Nanobody design against the toxin RelE

The target is the addiction module toxin RelE from Alphaproteobacteria.

Target sequence: MDKAPVHTVVATLAFQKRAKALGVSEAELNAIYDLYQSNPGFGKVEPRTGGLRKGRVAKAATGKSGGYRVFSFFADAANPVFLLWMIDKTDDDSLTGEQKNAFKAALAKLKKELRK

Starting nanobody, numbered sequentially along the chain: QVQLQESGGGLVQAGGSLRLSCAASGGTSSIRTMGWFRQAPGKEREFVAASYKLLELLYYADSVRGRFTISRDNAKNTVYLEMNSLKPEDTAVYYCAAELSRKFLFGTEEEYDFWGQGTQVTVSS

This is the structural model for those sequences.
């Protein structure tokens, strides 16, 4: 059965490895992809990152507090949304300054490729 | 000229796992994207997964996301497809493909310049 058109979601290897390290289940991972497929601009732009968005995603467990933070980039509707990183809220709620600088550099490279 | 050789296909029961490999040779430094496609009897060839050199971007068809993992060993010029939780619907000939293009054209068969000969994967119920 064909699905309605959805937005293209692309992940980095870093995102995939991080999700595995955090114990993100197959069901949780599919839910994250479904969210960004339907809402590629999900989350708020982090300052000084060149457009990195932080999105809050609940863990699957019933009645559990906490959640994940998914870091993404979405330039416009003509381009995919890119999943770049994630963190567990219980460990940290945001990126370090060094991480922000690294993502700014990665986004600069990505933006250059998108303009081609 | 780039040449691609798949291996690792076979027969496996539903719920099982299999790892495919694709070794690239000849002119491999120009490869930007390596990917996997599959074709079941009587059906059109369909996209499975791709690994893009830039930022190690990964893209998966919806039907395999969460079950399949693509990875790449640049030192060996080899791409892998780890297939878990296999279903009878995954039965197909799996083809490795390589793209030298400069564009992000995820899942577009027409943009792949070189193709392997395919490896059969059969998932029994």
């Amino acid at each position: 059965m064909d699905k309605a058109p959805v937005h293209t979601v692309v992940a980095t290897l870093a995102f995939q490895k991080r999700a595995k390290a955090l114990g993100v289940s197959e069901a949780e991972l599919n839910a994250i992809y479904d969210l960004y497929q339907s809402n590629p601009g999900f989350g708020k732009v982090e300052p000084r990152t060149g457009g990195l968005r932080k999105g809050r995603v609940a863990k699957a467990a019933t009645g559990k507090s906490g959640g994940y933070r998914v870091f993404s980039f979405f330039a416009d509707a003509a381009n995919p949304v890119f999943l770049l990183w994630m963190i567990d809220k219980t460990d940290d709620d945001s990126l370090t300054g060094e991480q922000k600088n690294a993502f700014k550099a990665a986004l600069a490279k990505l933006k250059k490729e998108l303009r081609k | 000229q780039v040449q691609l050789q798949e291996s690792g296909g076979g027969l496996v029961q539903a719920g099982g796992s299999l790892r495919l490999s694709c070794a690239a040779s000849g002119g491999t430094s120009s490869i930007r994207t390596m990917g996997w496609f599959r074709q079941a009897p009587g059906k059109e060839r369909e996209f499975v997964a791709a690994s893009y050199k830039l930022l190690e971007l990964l893209y998966y068809a919806d039907s395999v996301r969460g079950r399949f993992t693509i990875s790449r060993d640049n030192a060996k010029n080899t791409v892998y497809l780890e297939m878990n939780s296999l279903k009878p619907e995954d039965t197909a000939v799996y083809y490795c493909a390589a793209e030298l293009s400069r564009k992000f054209l995820f899942g577009t068969e027409e943009e792949y310049d070189f193709w392997g000969q395919g490896t059969q994967v059969t998932v029994s119920s």

All structures and outcomes here are computed rather than measured, so each statement about binding is a prediction from a modelled interface.

Step 1. The starting nanobody takes E56->D in CDR2, with L100->R and F106->L in CDR3. E56 rests against target L13 and shares a backbone hydrogen bond with it, F106 touches target V10 and P80, and L100 has no consistent partner. The modelled interface deteriorates sharply, and the starting sequence remains the working design. The variant cannot be placed reliably on the target, and the damage cannot be assigned to any single change.

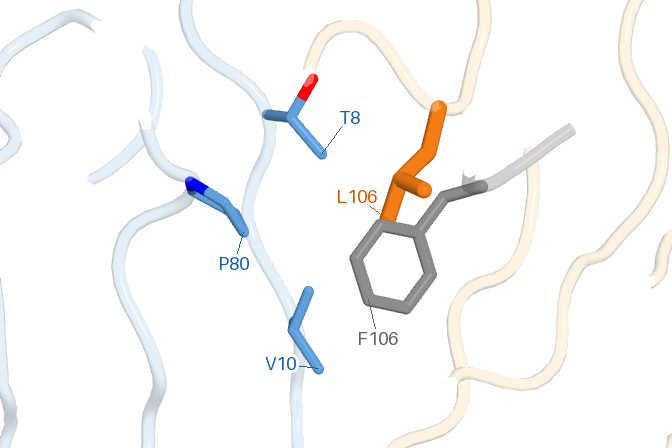
F106->L is shown near target T8, V10 and P80, with the old side chain gray, the new one orange and target residues blue. The close-ups each come from a single predicted structure, whose polar contacts are dashed; only those that persist from model to model count as bonds in the text.

Step 2. CDR2 receives L54->F, L57->V and L58->I. L54 touches target E113, and L57 sits against target V10, T12 and F82. L58 pairs its backbone with target A11 and contacts T12, L13 and Q16. Together the changes are expected to reduce affinity greatly, and they are dropped. No dependable binding mode emerges. Beta-branched side chains may fit poorly here, but the added bulk at 54 could equally be responsible.

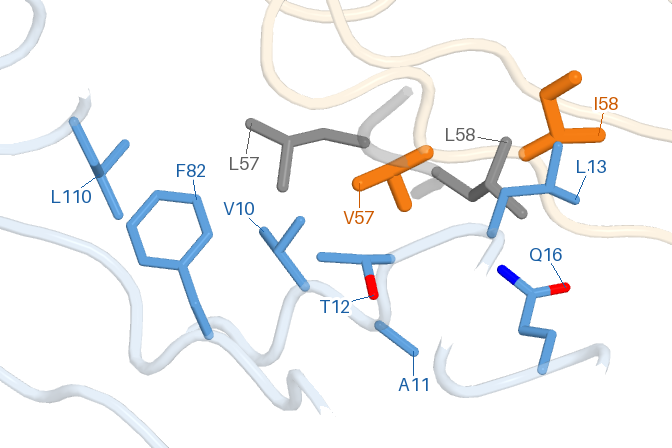
L57->V and L58->I are shown with target V10, A11, T12, L13, Q16, F82 and L110.

Step 3. Y59->L replaces a CDR2 tyrosine that leans on target T8. The modelled interface deteriorates, so tyrosine stays. The variant's placement is uncertain, which suggests that this version of the binder relies on the ring's broad surface to help settle it.

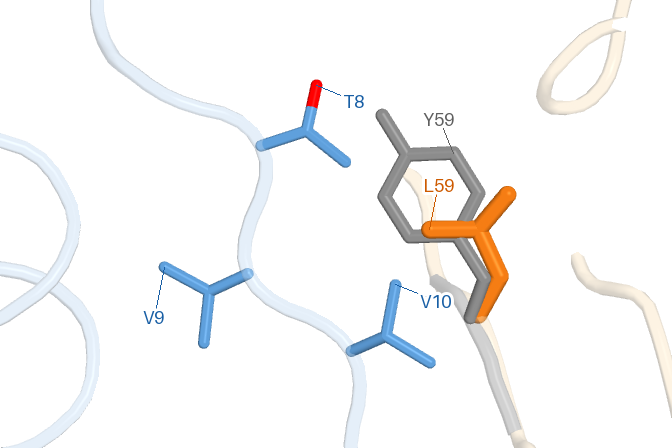
Y59->L is overlaid on the earlier design's pose beside target T8, V9 and V10.

Step 4. In CDR3, F104 lies against the target helix at E113 and L114, and the change is F104->L. A large reduction in affinity is expected, and the change is discarded. The model finds no convincing arrangement for the complex. Leucine is still hydrophobic, but may cover too little of the helix for the other contacts in this design to compensate.

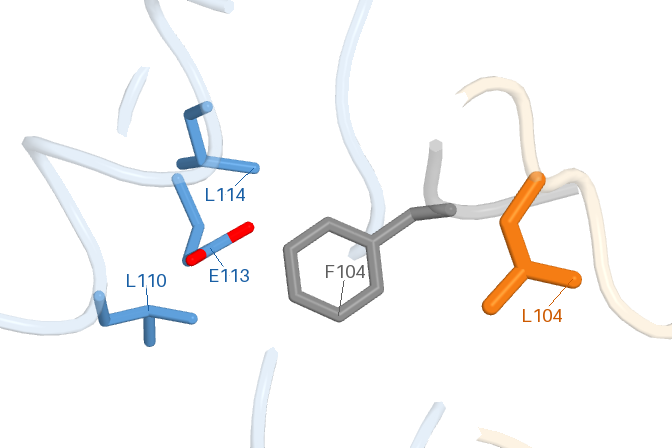
F104->L is overlaid on the earlier design's pose with target L110, E113 and L114.

Step 5. F106->Y adds a hydroxyl to the CDR3 ring that touches target V10 and P80. The modelled interface deteriorates severely, and phenylalanine is retained. New contacts cannot be read with confidence. Valine and proline side chains offer no hydrogen bonds, so burying a polar group against them is a plausible cost.

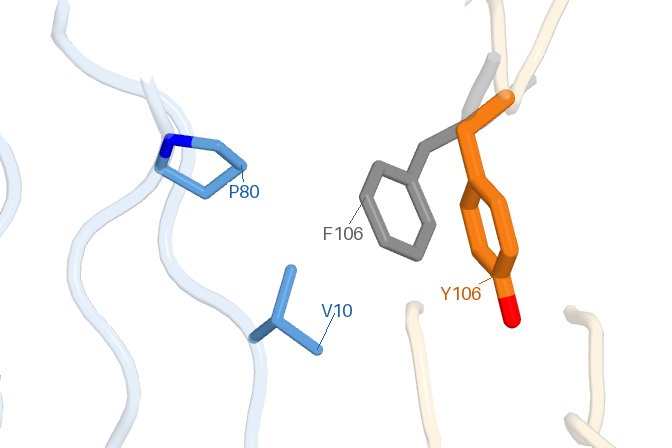
F106->Y is overlaid on the earlier design's pose next to target V10 and P80.

Step 6. Y52->R alters a CDR2 residue that has no lasting contact with the target. This is expected to enhance affinity greatly, and R52 enters the working design. The arginine forms a salt bridge with target E113, while binder L58 loses touch with target T12. A long, positively charged side chain reaching the helix's carboxylate probably supplies an anchor that tyrosine did not.

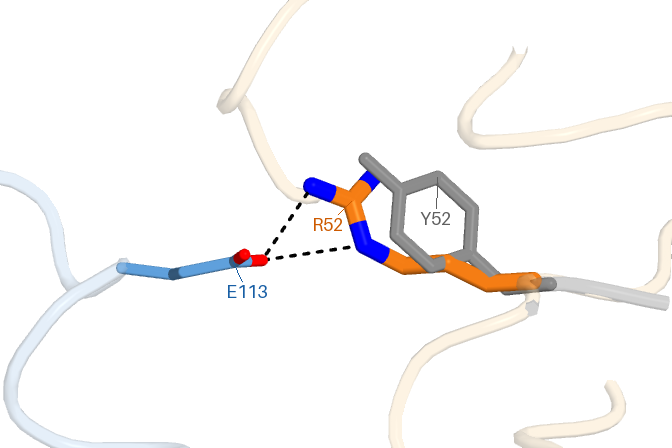
Y52->R is shown with target E113.

Step 7. Y59->L is tried again, now with R52 present and the tyrosine lying along target T8, V9 and V10. Predicted affinity is essentially unchanged, and the working design keeps Y59. Leucine reaches only target T8. The contrast with step 3 suggests that the ring matters less once the R52 salt bridge helps hold the binder in place.

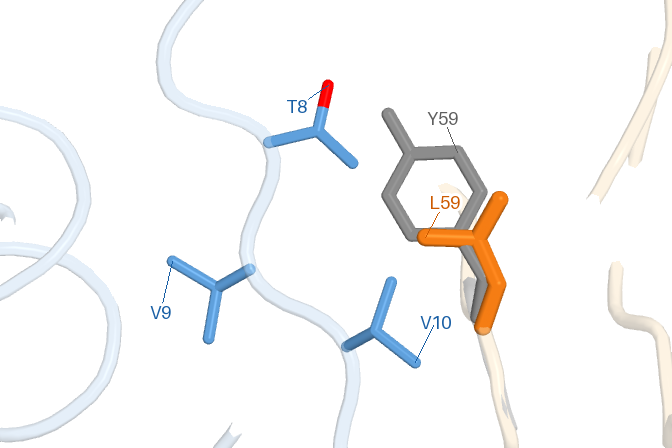
Y59->L is shown alongside target T8, V9 and V10.

Step 8. L57->I moves the branch point of a CDR2 side chain nestled against target V10, T12 and F82. The modelled interface deteriorates, and leucine stays. Isoleucine keeps target V10 and F82 but loses T12, while binder L105 gains a contact with target R115. Since the isomers are equal in size, shape appears to matter beyond hydrophobicity.

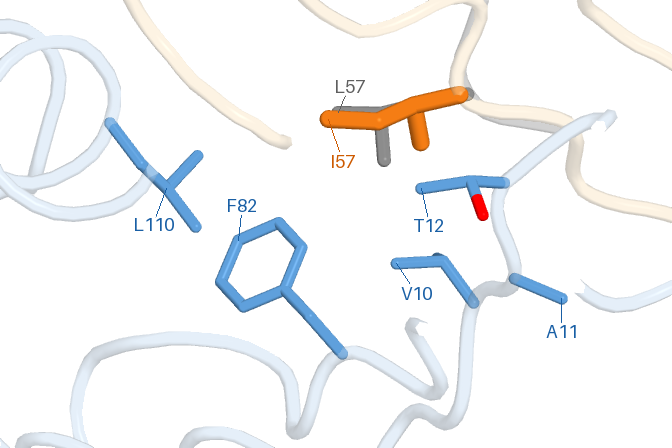
L57->I is shown among target V10, A11, T12, F82 and L110.

Step 9. The neighbouring change is L58->M, at a residue that bonds to the backbone of target A11 and touches L13 and Q16. It is expected to reduce affinity and is set aside. Methionine preserves those contacts, but binder Y59 parts from target V9, and binder Y60 loses its hydrogen bond to target Q16. The longer side chain may nudge its neighbours out of position.

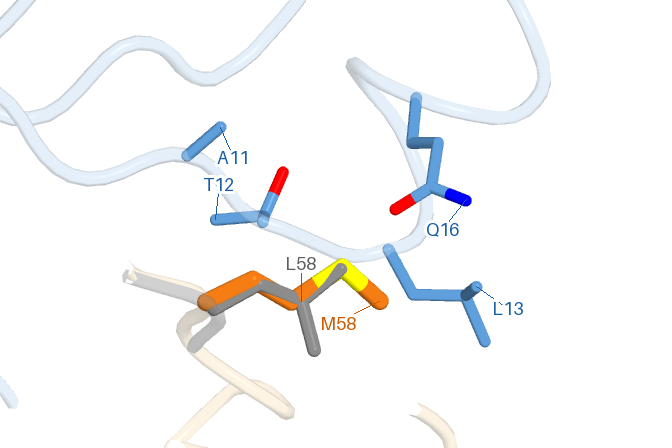
L58->M is shown with target A11, T12, L13 and Q16.

Step 10. L55->G removes the CDR2 side chain that meets A106 and L110 on the target helix. The modelled interface deteriorates markedly, so L55 remains. The variant has no well-defined bound position. Glycine gives up the hydrophobic contact and makes the loop more flexible, and either effect could contribute.

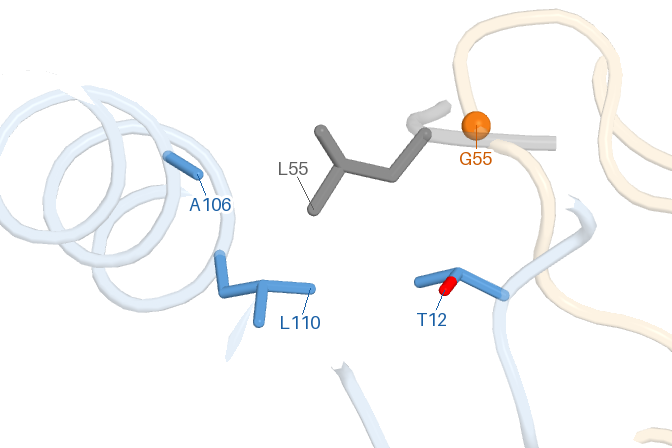
L55->G is overlaid on the earlier design's pose near target T12, A106 and L110.

Step 11. L58->V shortens the side chain lying against target L13 and Q16, beside the backbone bond to target A11. Expected affinity holds about level, and leucine is kept. Valine maintains the hydrogen bond and rests on target A11 instead of L13 and Q16. Taken with step 9, this suggests that the position tolerates a shorter side chain more readily than a longer one.

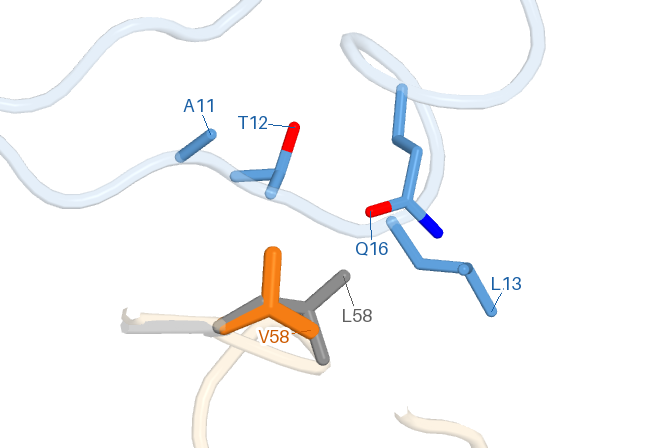
L58->V is shown beside target A11, T12, L13 and Q16.

Step 12. In CDR1, R32->T replaces an arginine that forms a salt bridge with target E113. A reduction in affinity is expected, and R32 stays. Threonine makes no persistent target contact. Being short and neutral, it presumably cannot replace the attraction to E113, which seems useful even with binder R52 present.

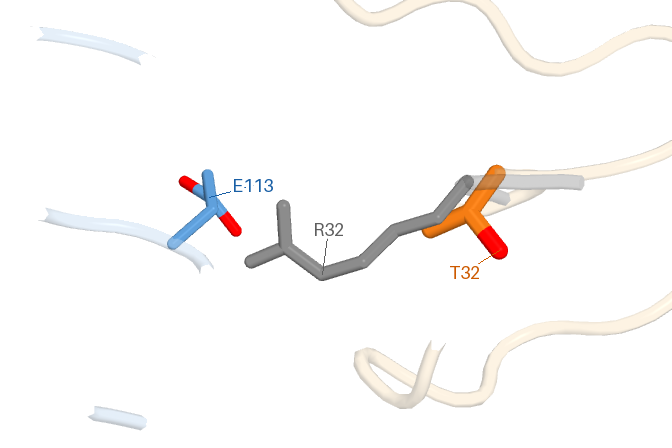
R32->T is shown with target E113.

Step 13. The reversion R52->Y is combined with E99->S and T108->V in CDR3. R52 is salt-bridged to target E113, whereas E99 and T108 have no regular target partners. The modelled interface deteriorates, and the set is rejected. Y52 hydrogen-bonds to target E113, binder L58 regains target T12, and binder R102 comes near the similarly charged target K116. Losing the salt bridge is the likeliest cause given step 6, although this step does not isolate it.

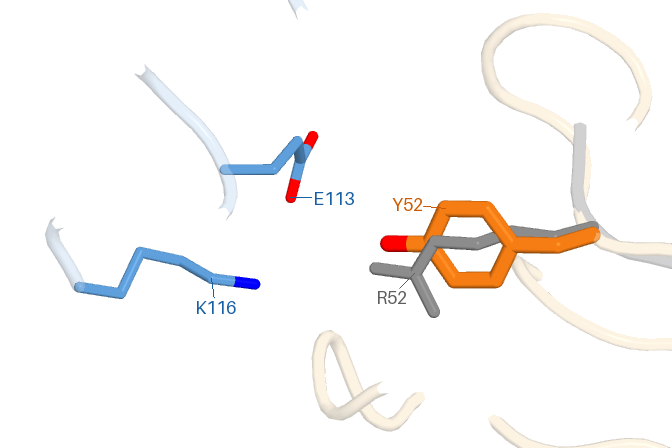
R52->Y is shown with target E113 and K116.

Step 14. E99->S is now made alone, replacing the CDR3 glutamate that does not steadily engage the target. The modelled interface improves, and S99 joins R52 in the working design. Serine finds no stable partner either, and binder Y59 loses contact with target V10, so the contacts do not explain the gain. An indirect effect on loop shape or overall charge is possible.

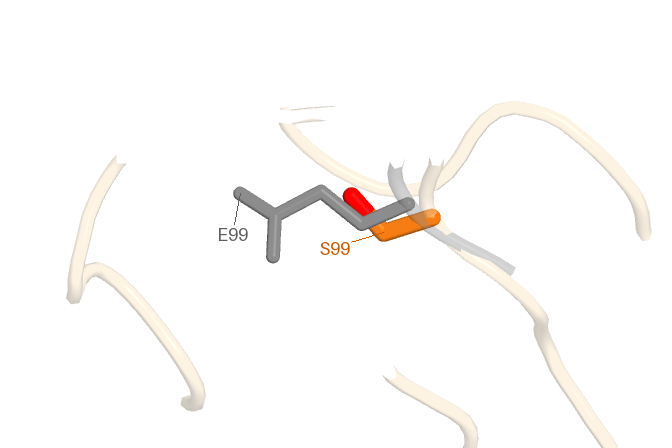
E99->S is shown with no target residue close enough to be drawn.

Step 15. L54->E and L55->F in CDR2 accompany L105->K in CDR3. L54 touches target E113, L55 meets target A106 and L110, and L105 has no sustained contact. The combination is expected to enhance affinity, and all three changes are carried forward. F55 spreads over target K109, L110 and E113, E54 sits near the like charge of target E113, and K105 has no steady partner. Target V10 gains contact with binder Y59 and loses it with L57. The larger ring at 55 may outweigh repulsion at 54, but the individual contributions are unresolved.

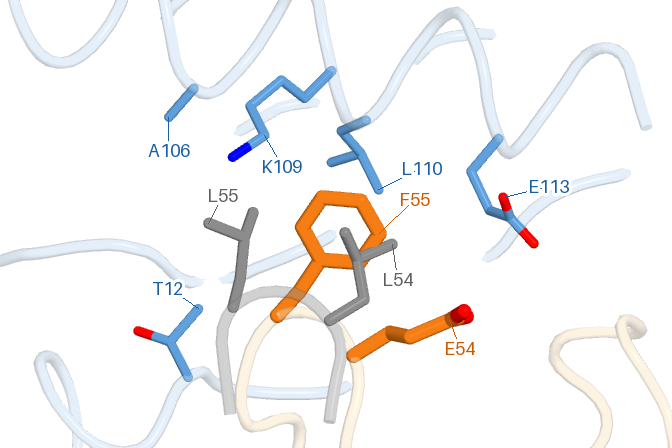
L55->F and L54->E are shown with target T12, A106, K109, L110 and E113.

Step 16. F104->L is repeated in the current working design, where the ring contacts target P80, F82, E113 and L114. The modelled interface is about as good as before, and F104 is retained. Leucine keeps only target P80 and F82, and the salt bridge from binder R52 to target E113 disappears. These losses leave the neutral result unexplained, though changes adopted since step 4 may have lessened the dependence on this ring.

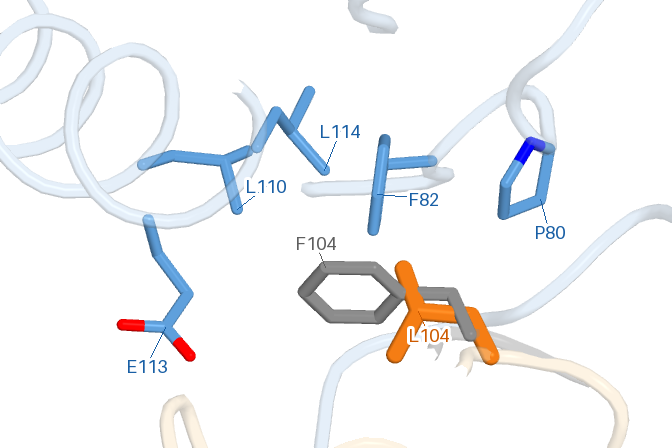
F104->L is shown among target P80, F82, L110, E113 and L114.

Step 17. E56->Y puts an aromatic ring on the CDR2 residue that lies against target L13 and hydrogen-bonds to its backbone. The change is expected to reduce affinity substantially, and it is not kept. The backbone bond survives, but the packing against target L13 is lost. A rigid ring may be unable to lie where the flexible glutamate does, and the missing charge could also matter.

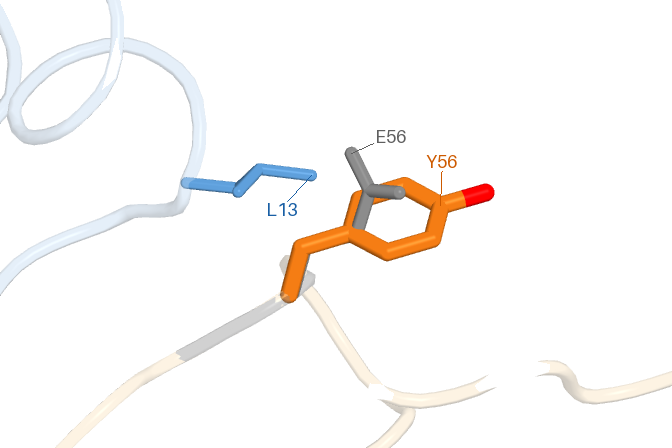
E56->Y is shown next to target L13.

Step 18. F55->Y adds a hydroxyl to the CDR2 ring covering target K109, L110 and E113. The modelled interface deteriorates sharply, so phenylalanine stays. Tyrosine hydrogen-bonds to the backbone of target K109 but lies snugly only against L110, and binder E54 is no longer close to target E113. Accommodating the hydroxyl probably shifts the ring, at a cost that neither the new bond nor the separation of like charges repays.

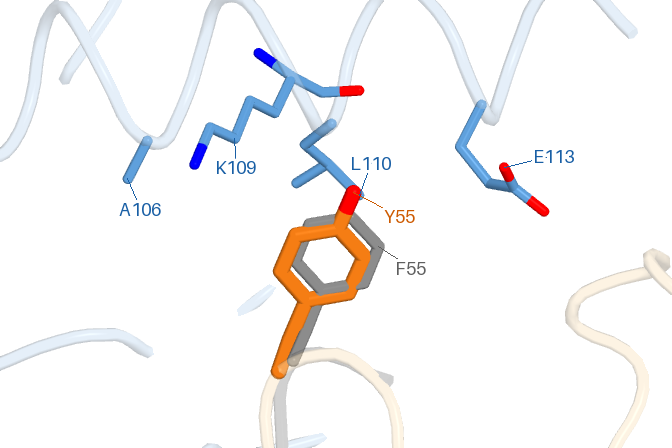
F55->Y is shown with target A106, K109, L110 and E113.

The best design overall is the working design from step 15, carrying Y52->R, L54->E, L55->F, E99->S and L105->K. Its interface is modelled with confidence, and its predicted affinity is greatly enhanced over the start.

Final sequence: QVQLQESGGGLVQAGGSLRLSCAASGGTSSIRTMGWFRQAPGKEREFVAASRKEFELLYYADSVRGRFTISRDNAKNTVYLEMNSLKPEDTAVYYCAASLSRKFKFGTEEEYDFWGQGTQVTVSS

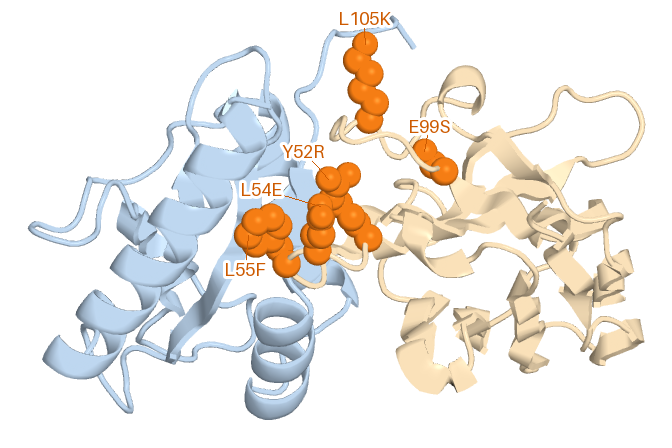
The whole final complex is shown with the target pale blue, the binder pale orange and the side chains that differ from the start as orange spheres.

The predictions favor a binder whose CDR2 runs along the target strand from V9 to T12, with backbone hydrogen bonds from binder E56 to target L13 and from binder L58 to target A11. Glutamate is preferred to tyrosine at 56, and leucine to isoleucine at 57, against target T12 and F82. Position 58 accepts leucine or valine, while Y59 covers target T8 to V10. The framework extends the interface, with Y60 bonding to target Q16, D62 to target Q37, and R65 engaging target N30, Y33 and D34, although no step tests these positions.

On the target helix, the predictions favor positive charge near E113 and hydrophobic surface around L110 and L114. Arginine at binder 52 gives the clearest gain. R32 also helps when tested, although in the final model it is R52 and R102 that bridge to target E113. Binder position 55 suits a sizeable nonpolar side chain such as leucine or phenylalanine. Phenylalanine also suits 106, against target V10, and 104, against target P80, F82 and the helix.

The changes to avoid, by these predictions, are a hydroxyl on the ring at binder 55 or 106, glycine at 55, tyrosine at 56, isoleucine at 57, methionine at 58 and loss of the arginine at 32 or 52. Leucine at 59 or 104 is tolerated only in designs already improved elsewhere, so the aromatic residues remain the safer choice.